# Changing a minibinder against a Leptospira chemotaxis protein

The target is a chemotaxis protein from Leptospira, or possibly one domain of it.

Target sequence: MTSKNPIDTVKLLDDIKKTATQVLKKDVSTYSGFSEKQLKDIAKQAAELQAGIIKGEVSKESEEYFSQGIKDMTVNFANTLEGLALVTVEKLWNAIVDVVWEAVEKGIGASLPKPK

Starting binder: MSKKRKIKRLIRQLETLKREVKFRLSNLKSKFRKLLRYLRRRIRRSKSKRDKNRIEAQIKFVQRQFKRLSSQYISLRNFFNNEARRYRRRIRR

A model of the two together, with the target as the first chain:
Amino acid sequence: MTSKNPIDTVKLLDDIKKTATQVLKKDVSTYSGFSEKQLKDIAKQAAELQAGIIKGEVSKESEEYFSQGIKDMTVNFANTLEGLALVTVEKLWNAIVDVVWEAVEKGIGASLPKPK
Amino acid sequence: MSKKRKIKRLIRQLETLKREVKFRLSNLKSKFRKLLRYLRRRIRRSKSKRDKNRIEAQIKFVQRQFKRLSSQYISLRNFFNNEARRYRRRIRR
């Protein structure tokens, strides 16, 4: 089985930053190094999930677990910004999940249920 | 609102976020244990060495994701603790 569009984690990180900047109307690339690492971890997790699905290392029963894991990472990023008194977070994690899911689905050629 | 009351509000917000981290980590551990139990049952039911190897790879993948996310939650708790400590020092001066 071959991947049609493997995730480039550098490009995905940039896409996540652009989306967060658009939602926040503030440039997130200037936030603390802790927040940057959180976004890097999200991009890495997405790439690992895509590769794992292609290799058959992700069972159907575990897809929700991984979906929820990526949501948790995006909520953690949003809560970090809330703890810095920078944002209300209601739309931020949803927008980031949308960017990540588009990249994962493109590479596996199939729909993946988003976390609730 | 006064500067001191704003800082006290931020401290309460940070403590609330810390409690949320604890709750979410507990939920993660519970879901992880249930998924591992399921996958281990799948190994026992598997018919071939190829199926057993595939499910073992699935278990390793779940364990790796759990380690990364739990580590991230621990780091976030520490971050909120440090921020709250910094603000508490401000209102004591």
């Amino acid at each position: 089985m071959t991947s049609k569009n493997p995730i480039d984690t550098v490009k995905l990180l940039d896409d996540i930053k652009k989306t967060a900047t658009q939602v926040l109307k503030k440039d997130v690339s200037t936030y603390s190094g802790f927040s940057e690492k959180q976004l890097k971890d999200i991009a890495k997790q997405a790439a690992e999930l895509q590769a794992g699905i292609i290799k058959g290392e992700v069972s159907k029963e575990s897809e929700e677990y991984f979906s929820q894991g990526i949501k948790d990472m995006t909520v953690n990023f949003a809560n970090t910004l809330e703890g810095l008194a920078l944002v209300t977070v209601e739309k931020l994690w949803n927008a980031i999940v949308d960017v990540v899911w588009e990249a994962v689905e493109k590479g596996i050629g199939a729909s993946l249920p988003k976390p609730k | 609102m006064s500067k001191k009351r704003k800082i006290k509000r931020l401290i309460r917000q940070l403590e609330t976020l810390k409690r949320e981290v604890k709750f979410r980590l507990s939920n993660l551990k519970s879901k992880f244990r249930k998924l591992l139990r399921y996958l281990r049952r799948r190994i026992r039911r598997s018919k071939s060495k190829r199926d057993k190897n595939r499910i073992e790879a699935q278990i390793k993948f779940v364990q790796r994701q759990f380690k990364r996310l739990s580590s991230q939650y621990i780091s976030l708790r520490n971050f909120f603790n440090n921020e709250a400590r910094r603000y508490r020092r401000r209102i004591r001066r």

All structures and binding effects here are predicted by computer; none is measured in a laboratory.

## 1. Y73->N

The starting binder is the reference, the best design so far. Its Y73, in helix 2, hydrogen-bonds to target D72 and rests against D72 and N76. Would Y73->N help or hurt predicted binding?

Result: Hurt. Asparagine hydrogen-bonds to target N76 but appears too short to reach D72 or replace the ring's surface.

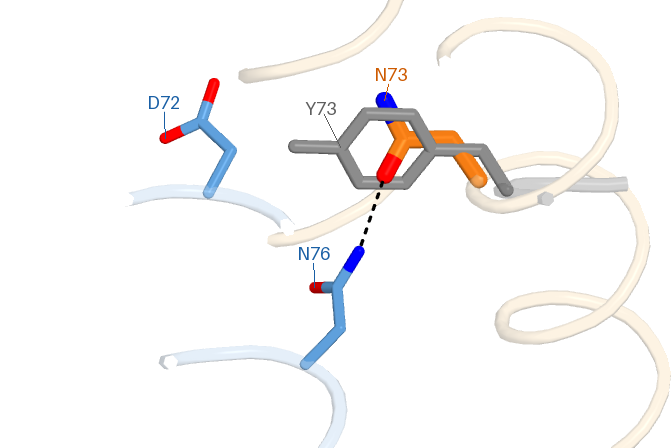
Y73->N beside target D72 and N76, with the old side chain gray, the new one orange and target residues blue. In every panel, a dashed line is a polar contact in that particular model; the text goes by what most predictions agree on, which may be fewer bonds.

## 2. L28->F

Binder L28, in helix 1, leans on target Y65. After L28->F, is the binder predicted to attach better?

Result: No, about as before. Phenylalanine also meets Y65, so either hydrophobic side chain seems to serve.

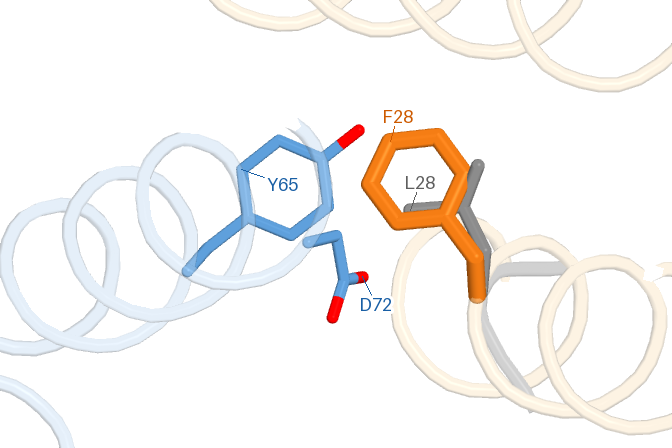
L28->F with target Y65 and D72.

## 3. L17->N

Binder L17, in helix 1, lies against target N79 and E82. Does L17->N affect modelled binding?

Result: It seems to: predicted binding weakens. Asparagine finds no lasting partner, and neighboring binder L14 loses target G83. The small polar group probably covers this surface poorly.

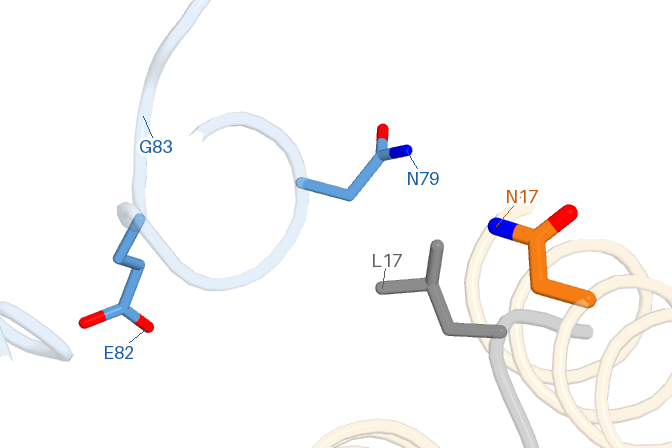
L17->N with target N79, E82 and G83.

## 4. L76->Y

Binder L76, in helix 2, touches target F34 and N76. True or false: L76->Y makes a weaker binder in the model?

Result: False; predicted binding barely shifts. Tyrosine keeps both partners, reaches target Q38 and hydrogen-bonds to the backbone of F77. Binder L69 loses target G69 and M73, which may cancel the gain.

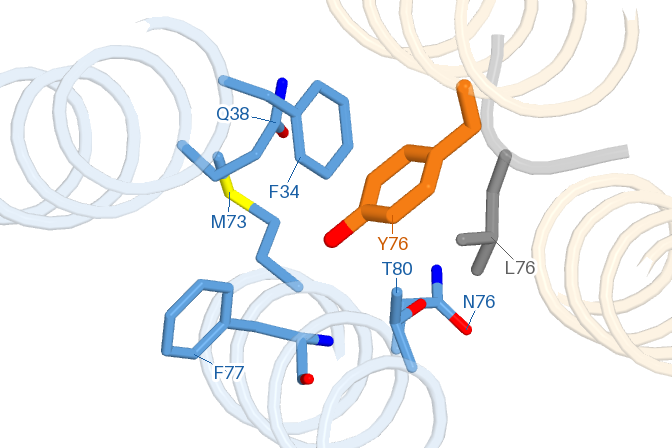
L76->Y with target F34, Q38, M73, N76, F77 and T80.

## 5. Y38->S

Binder Y38, in helix 1, rests on target E61 and hydrogen-bonds to it. Would Y38->S be expected to help or hurt?

Result: Neither, really. Serine only grazes E61, yet predicted binding holds, suggesting that this hydrogen bond contributes little.

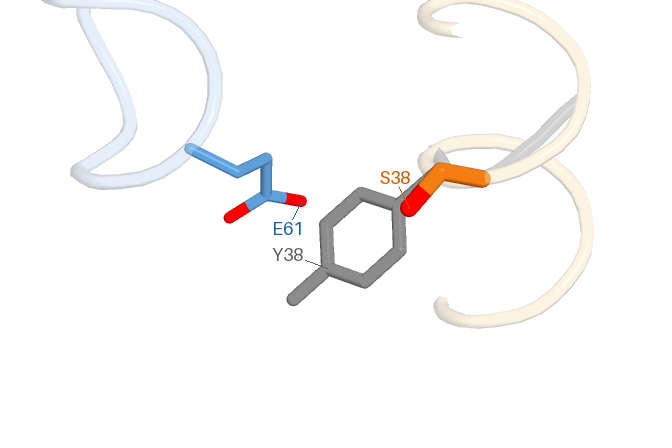
Y38->S with target E61.

## 6. F80->E

Binder F80, in helix 2, covers target N79 and T80. Does the modelled binder attach better after F80->E?

Result: No, it is predicted to attach less well. Glutamate hydrogen-bonds to T80 but loses N79, and several helix 1 contacts disappear. A charged group is probably a poor substitute for the ring's broad nonpolar face.

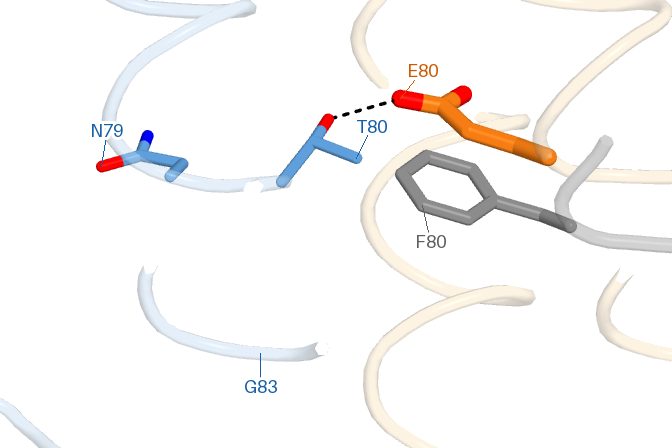
F80->E with target N79, T80 and G83.

## 7. L17->Y

Binder L17 sits against target N79 and E82. Does L17->Y alter predicted binding?

Result: It seems to: binding weakens in the model. Tyrosine hydrogen-bonds to target E82 and touches G83, but leaves N79. Asparagine loses N79 too, so that contact may matter more than a new hydrogen bond.

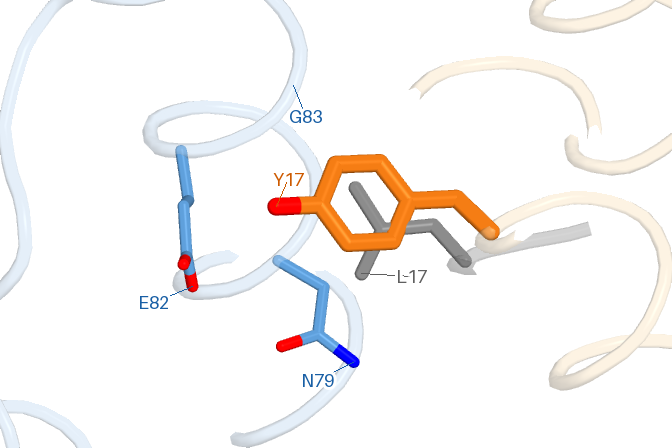
L17->Y with target N79, E82 and G83.

## 8. R68->G

Binder R68, in helix 2, forms a salt bridge with target E48, hydrogen-bonds to Q45 and touches M73. True or false: R68->G weakens predicted binding?

Result: False; the prediction hardly moves. Glycine merely brushes Q45, while binder L69 now reaches that residue. Arginine's polar bonds may bring little net benefit, since water competes for the same groups.

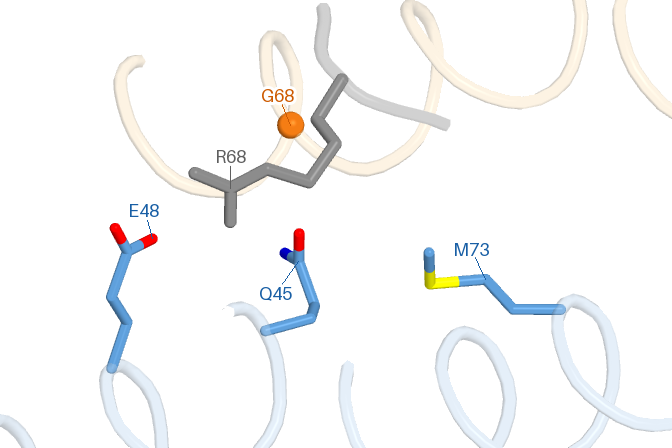
R68->G with target Q45, E48 and M73.

## 9. A57->S

Binder A57, in helix 2, scarcely reaches target E57. Would A57->S help or hurt the computed interaction?

Result: Neither; predicted binding stays about level. Serine's contact with E57 is just as faint, so its hydroxyl seems to add nothing.

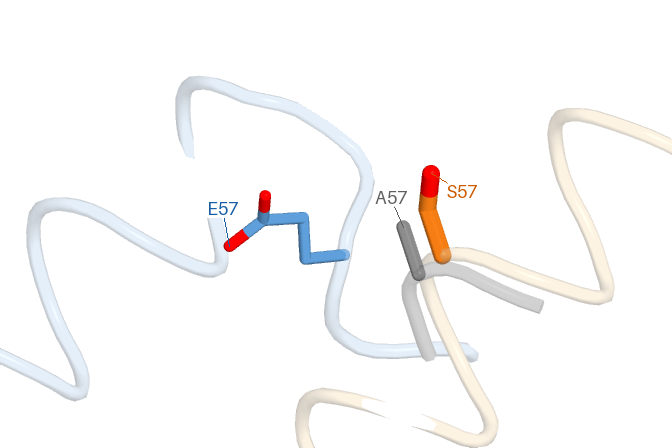
A57->S with target E57.

## 10. A57->K

Binder A57 makes only glancing contact with the acidic target E57. Is attachment predicted to be better after A57->K?

Result: No, much as before. Lysine forms no salt bridge and hardly meets E57. This position probably lies too far out on the rim to matter.

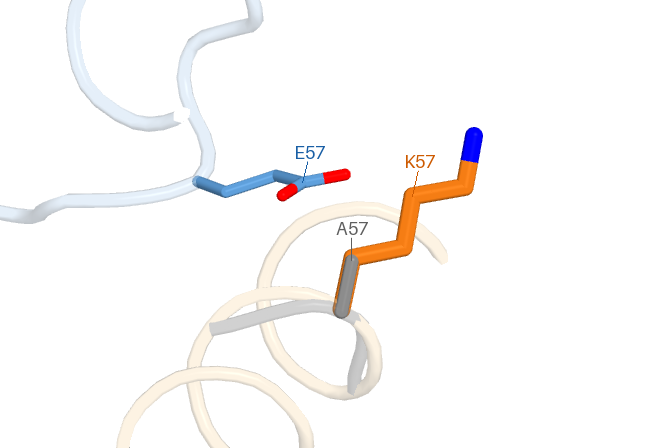
A57->K with target E57.

## 11. Q65->W

Binder Q65, in helix 2, touches target F66. Does Q65->W affect how the modelled binder binds?

Result: It seems to: predicted binding improves greatly, and this design becomes the reference. Tryptophan nestles among target Q45, L49, F66, G69, I70 and M73, and hydrogen-bonds to the backbone of Q45. The binder's own F66 also gains target Y65 and F66. The large ring likely fills a mostly hydrophobic hollow that glutamine leaves open.

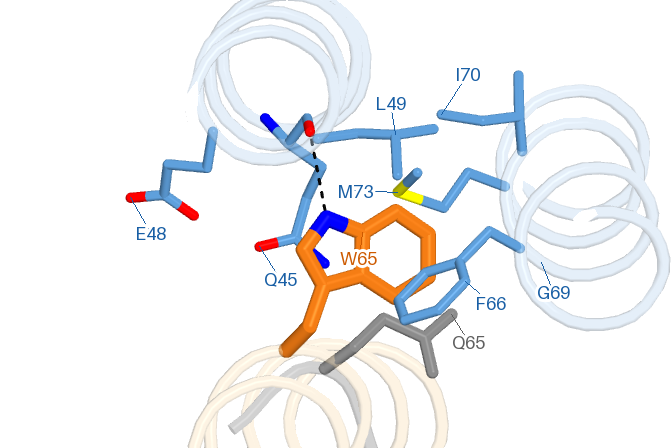
Q65->W with target Q45, E48, L49, F66, G69, I70 and M73.

## 12. F61->L

In the reference, now carrying W65, binder F61 in helix 2 contacts target E48, L49, G52, E57, V58 and F66. True or false: F61->L makes a weaker binder in the model?

Result: True, it is predicted to be far weaker. Leucine keeps only F66, and new polar bonds from binder Q58 and R64 do not compensate. The site apparently needs the ring's reach as well as its hydrophobicity.

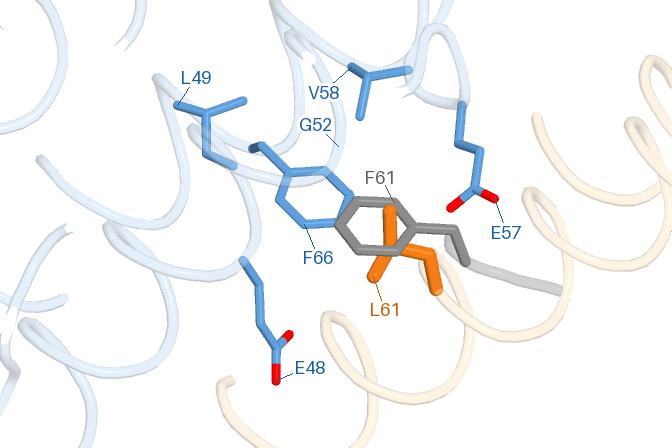
F61->L with target E48, L49, G52, E57, V58 and F66.

## 13. F80->M

Binder F80 lies over target N79 and T80. Would F80->M help or hurt predicted binding?

Result: Hurt. Methionine retains T80 but, like glutamate, loses N79. Charge alone therefore cannot explain both outcomes; the flat, rigid ring probably fits better than either flexible chain.

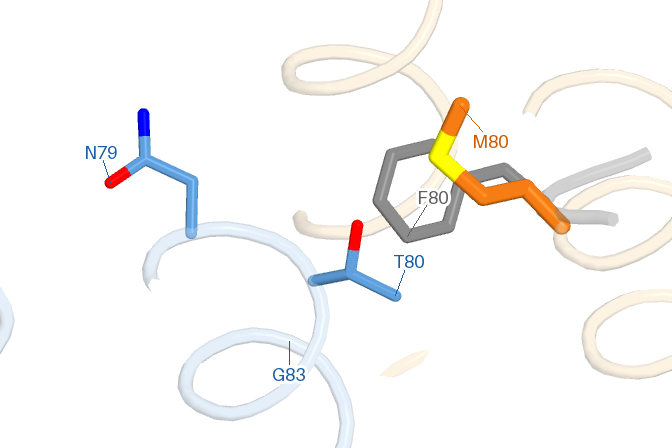
F80->M with target N79, T80 and G83.

## 14. L17->H

Binder L17 still touches target N79 and E82. After L17->H, is the binder expected to attach better?

Result: No, predicted attachment is about the same, and the reference keeps leucine. Histidine gives up E82 but holds N79, unlike asparagine and tyrosine. This fits N79 being the more useful partner, although those changes were made before W65 was present.

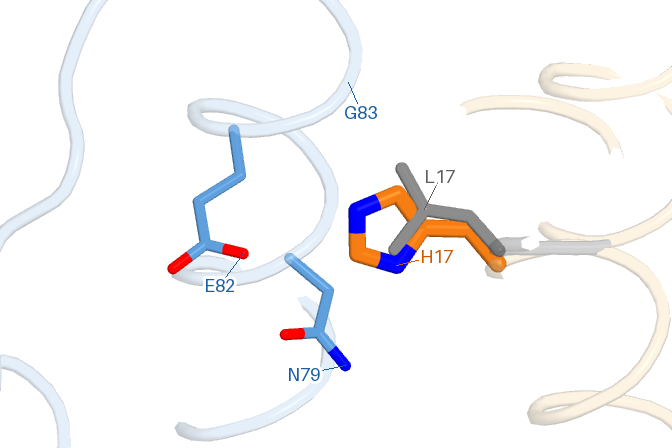
L17->H with target N79, E82 and G83.

## 15. F79->I

Binder F79, in helix 2, rests against target F34, T80 and L84. Does F79->I affect computed binding?

Result: It seems to: predicted binding improves, and this design, with W65 and I79, becomes the reference. Isoleucine touches target K37 instead. In helix 1, binder R9 gains target L86, L10 gains L84, and Q13 moves its backbone hydrogen bond from E82 to G83. Removing the ring may let helix 1 settle onto the target's leucines.

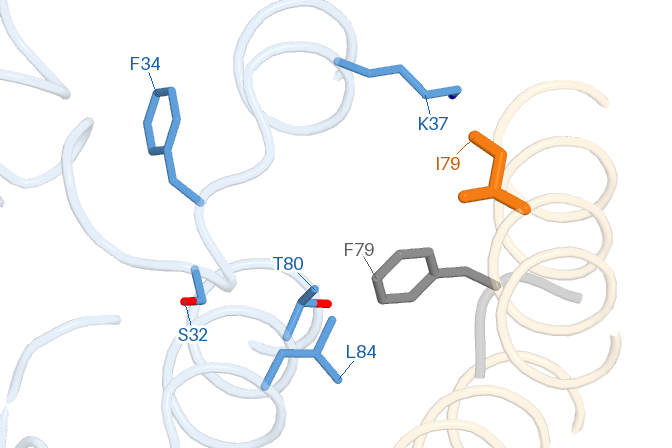
F79->I with target S32, F34, K37, T80 and L84.

## 16. L76->N

Binder L76 now leans on target Q38. True or false: L76->N weakens modelled binding?

Result: True, predicted binding becomes much weaker. Asparagine hydrogen-bonds to Q38, but the contacts just gained by binder R9, L10 and Q13 vanish. Since tyrosine is tolerated in the starting binder, nonpolar bulk here may help keep this end seated.

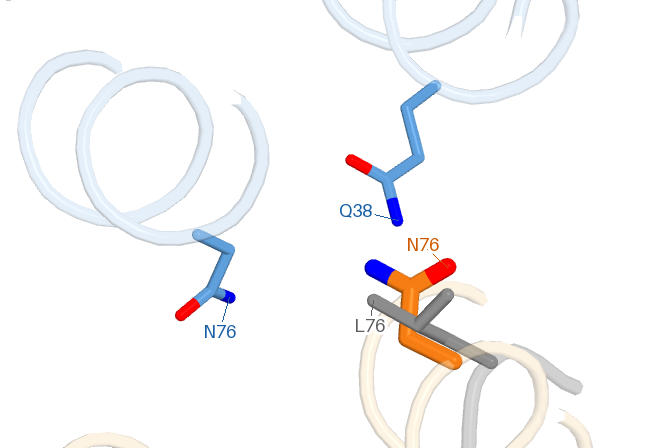
L76->N with target Q38 and N76.

## 17. L10->R

Binder L10, in helix 1, sits against target L84 and L86. Would L10->R be expected to help or hurt?

Result: Hurt, and predicted binding falls sharply. Arginine keeps L86 and hydrogen-bonds to the backbone of target G83, but loses L84. Binder R9, Q13 and L17 also lose contacts. A charged side chain probably disrupts this cluster of leucines.

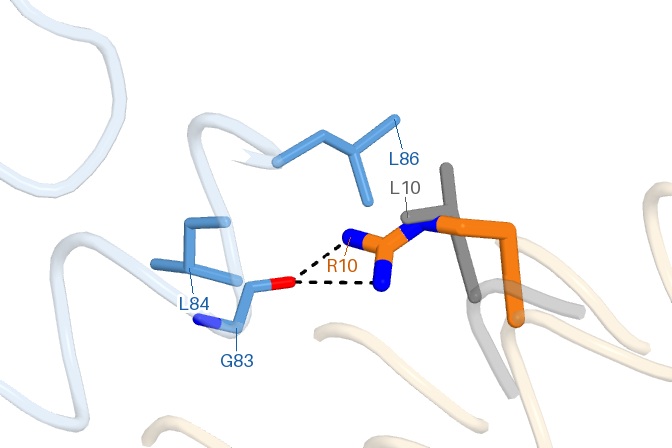
L10->R with target G83, L84 and L86, the old binder overlaid on the new pose.

## The final design

The best design comes from step 15 and carries Q65->W and F79->I. It is predicted to bind far better than the starting binder, and its interface is modelled with confidence.

Final binder: MSKKRKIKRLIRQLETLKREVKFRLSNLKSKFRKLLRYLRRRIRRSKSKRDKNRIEAQIKFVQRWFKRLSSQYISLRNIFNNEARRYRRRIRR

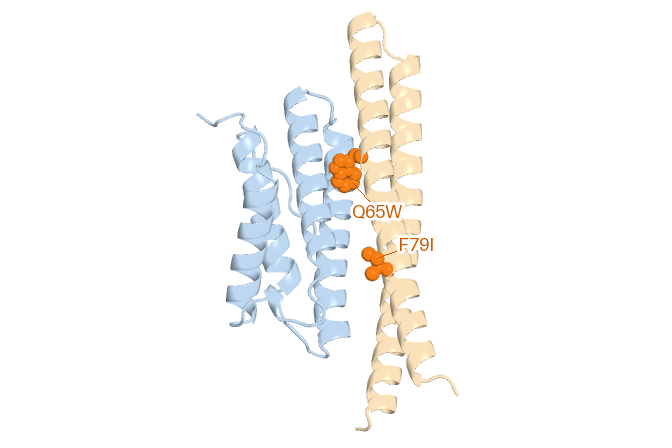
The whole final complex, with the target pale blue, the binder pale orange and side chains that differ from the start as orange spheres.

## What this target wants

The predictions favor neighboring aromatic anchors on binder helix 2: tryptophan at 65, among target Q45, F66, G69 and I70, and phenylalanine at 61, reaching across target G52, V58 and F66. Farther along, they favor tyrosine at binder position 73 near target N76, leucine at 76 near Q38, isoleucine rather than phenylalanine at 79, and phenylalanine at 80 over T80.

On helix 1, they favor leucine at 10 against target L84 and L86, and leucine or histidine at 17 against N79. Binder positions 28, 38, 57 and 68 tolerate the changes tried, without predicted gain.

The predictions argue against shrinking F61, replacing F80 with a flexible chain, putting tyrosine at 17, or placing a charge at 10. Above all, they discourage trading close-fitting nonpolar surface for a hydrogen bond, a swap that lowers predicted binding at binder positions 10, 73, 76 and 80.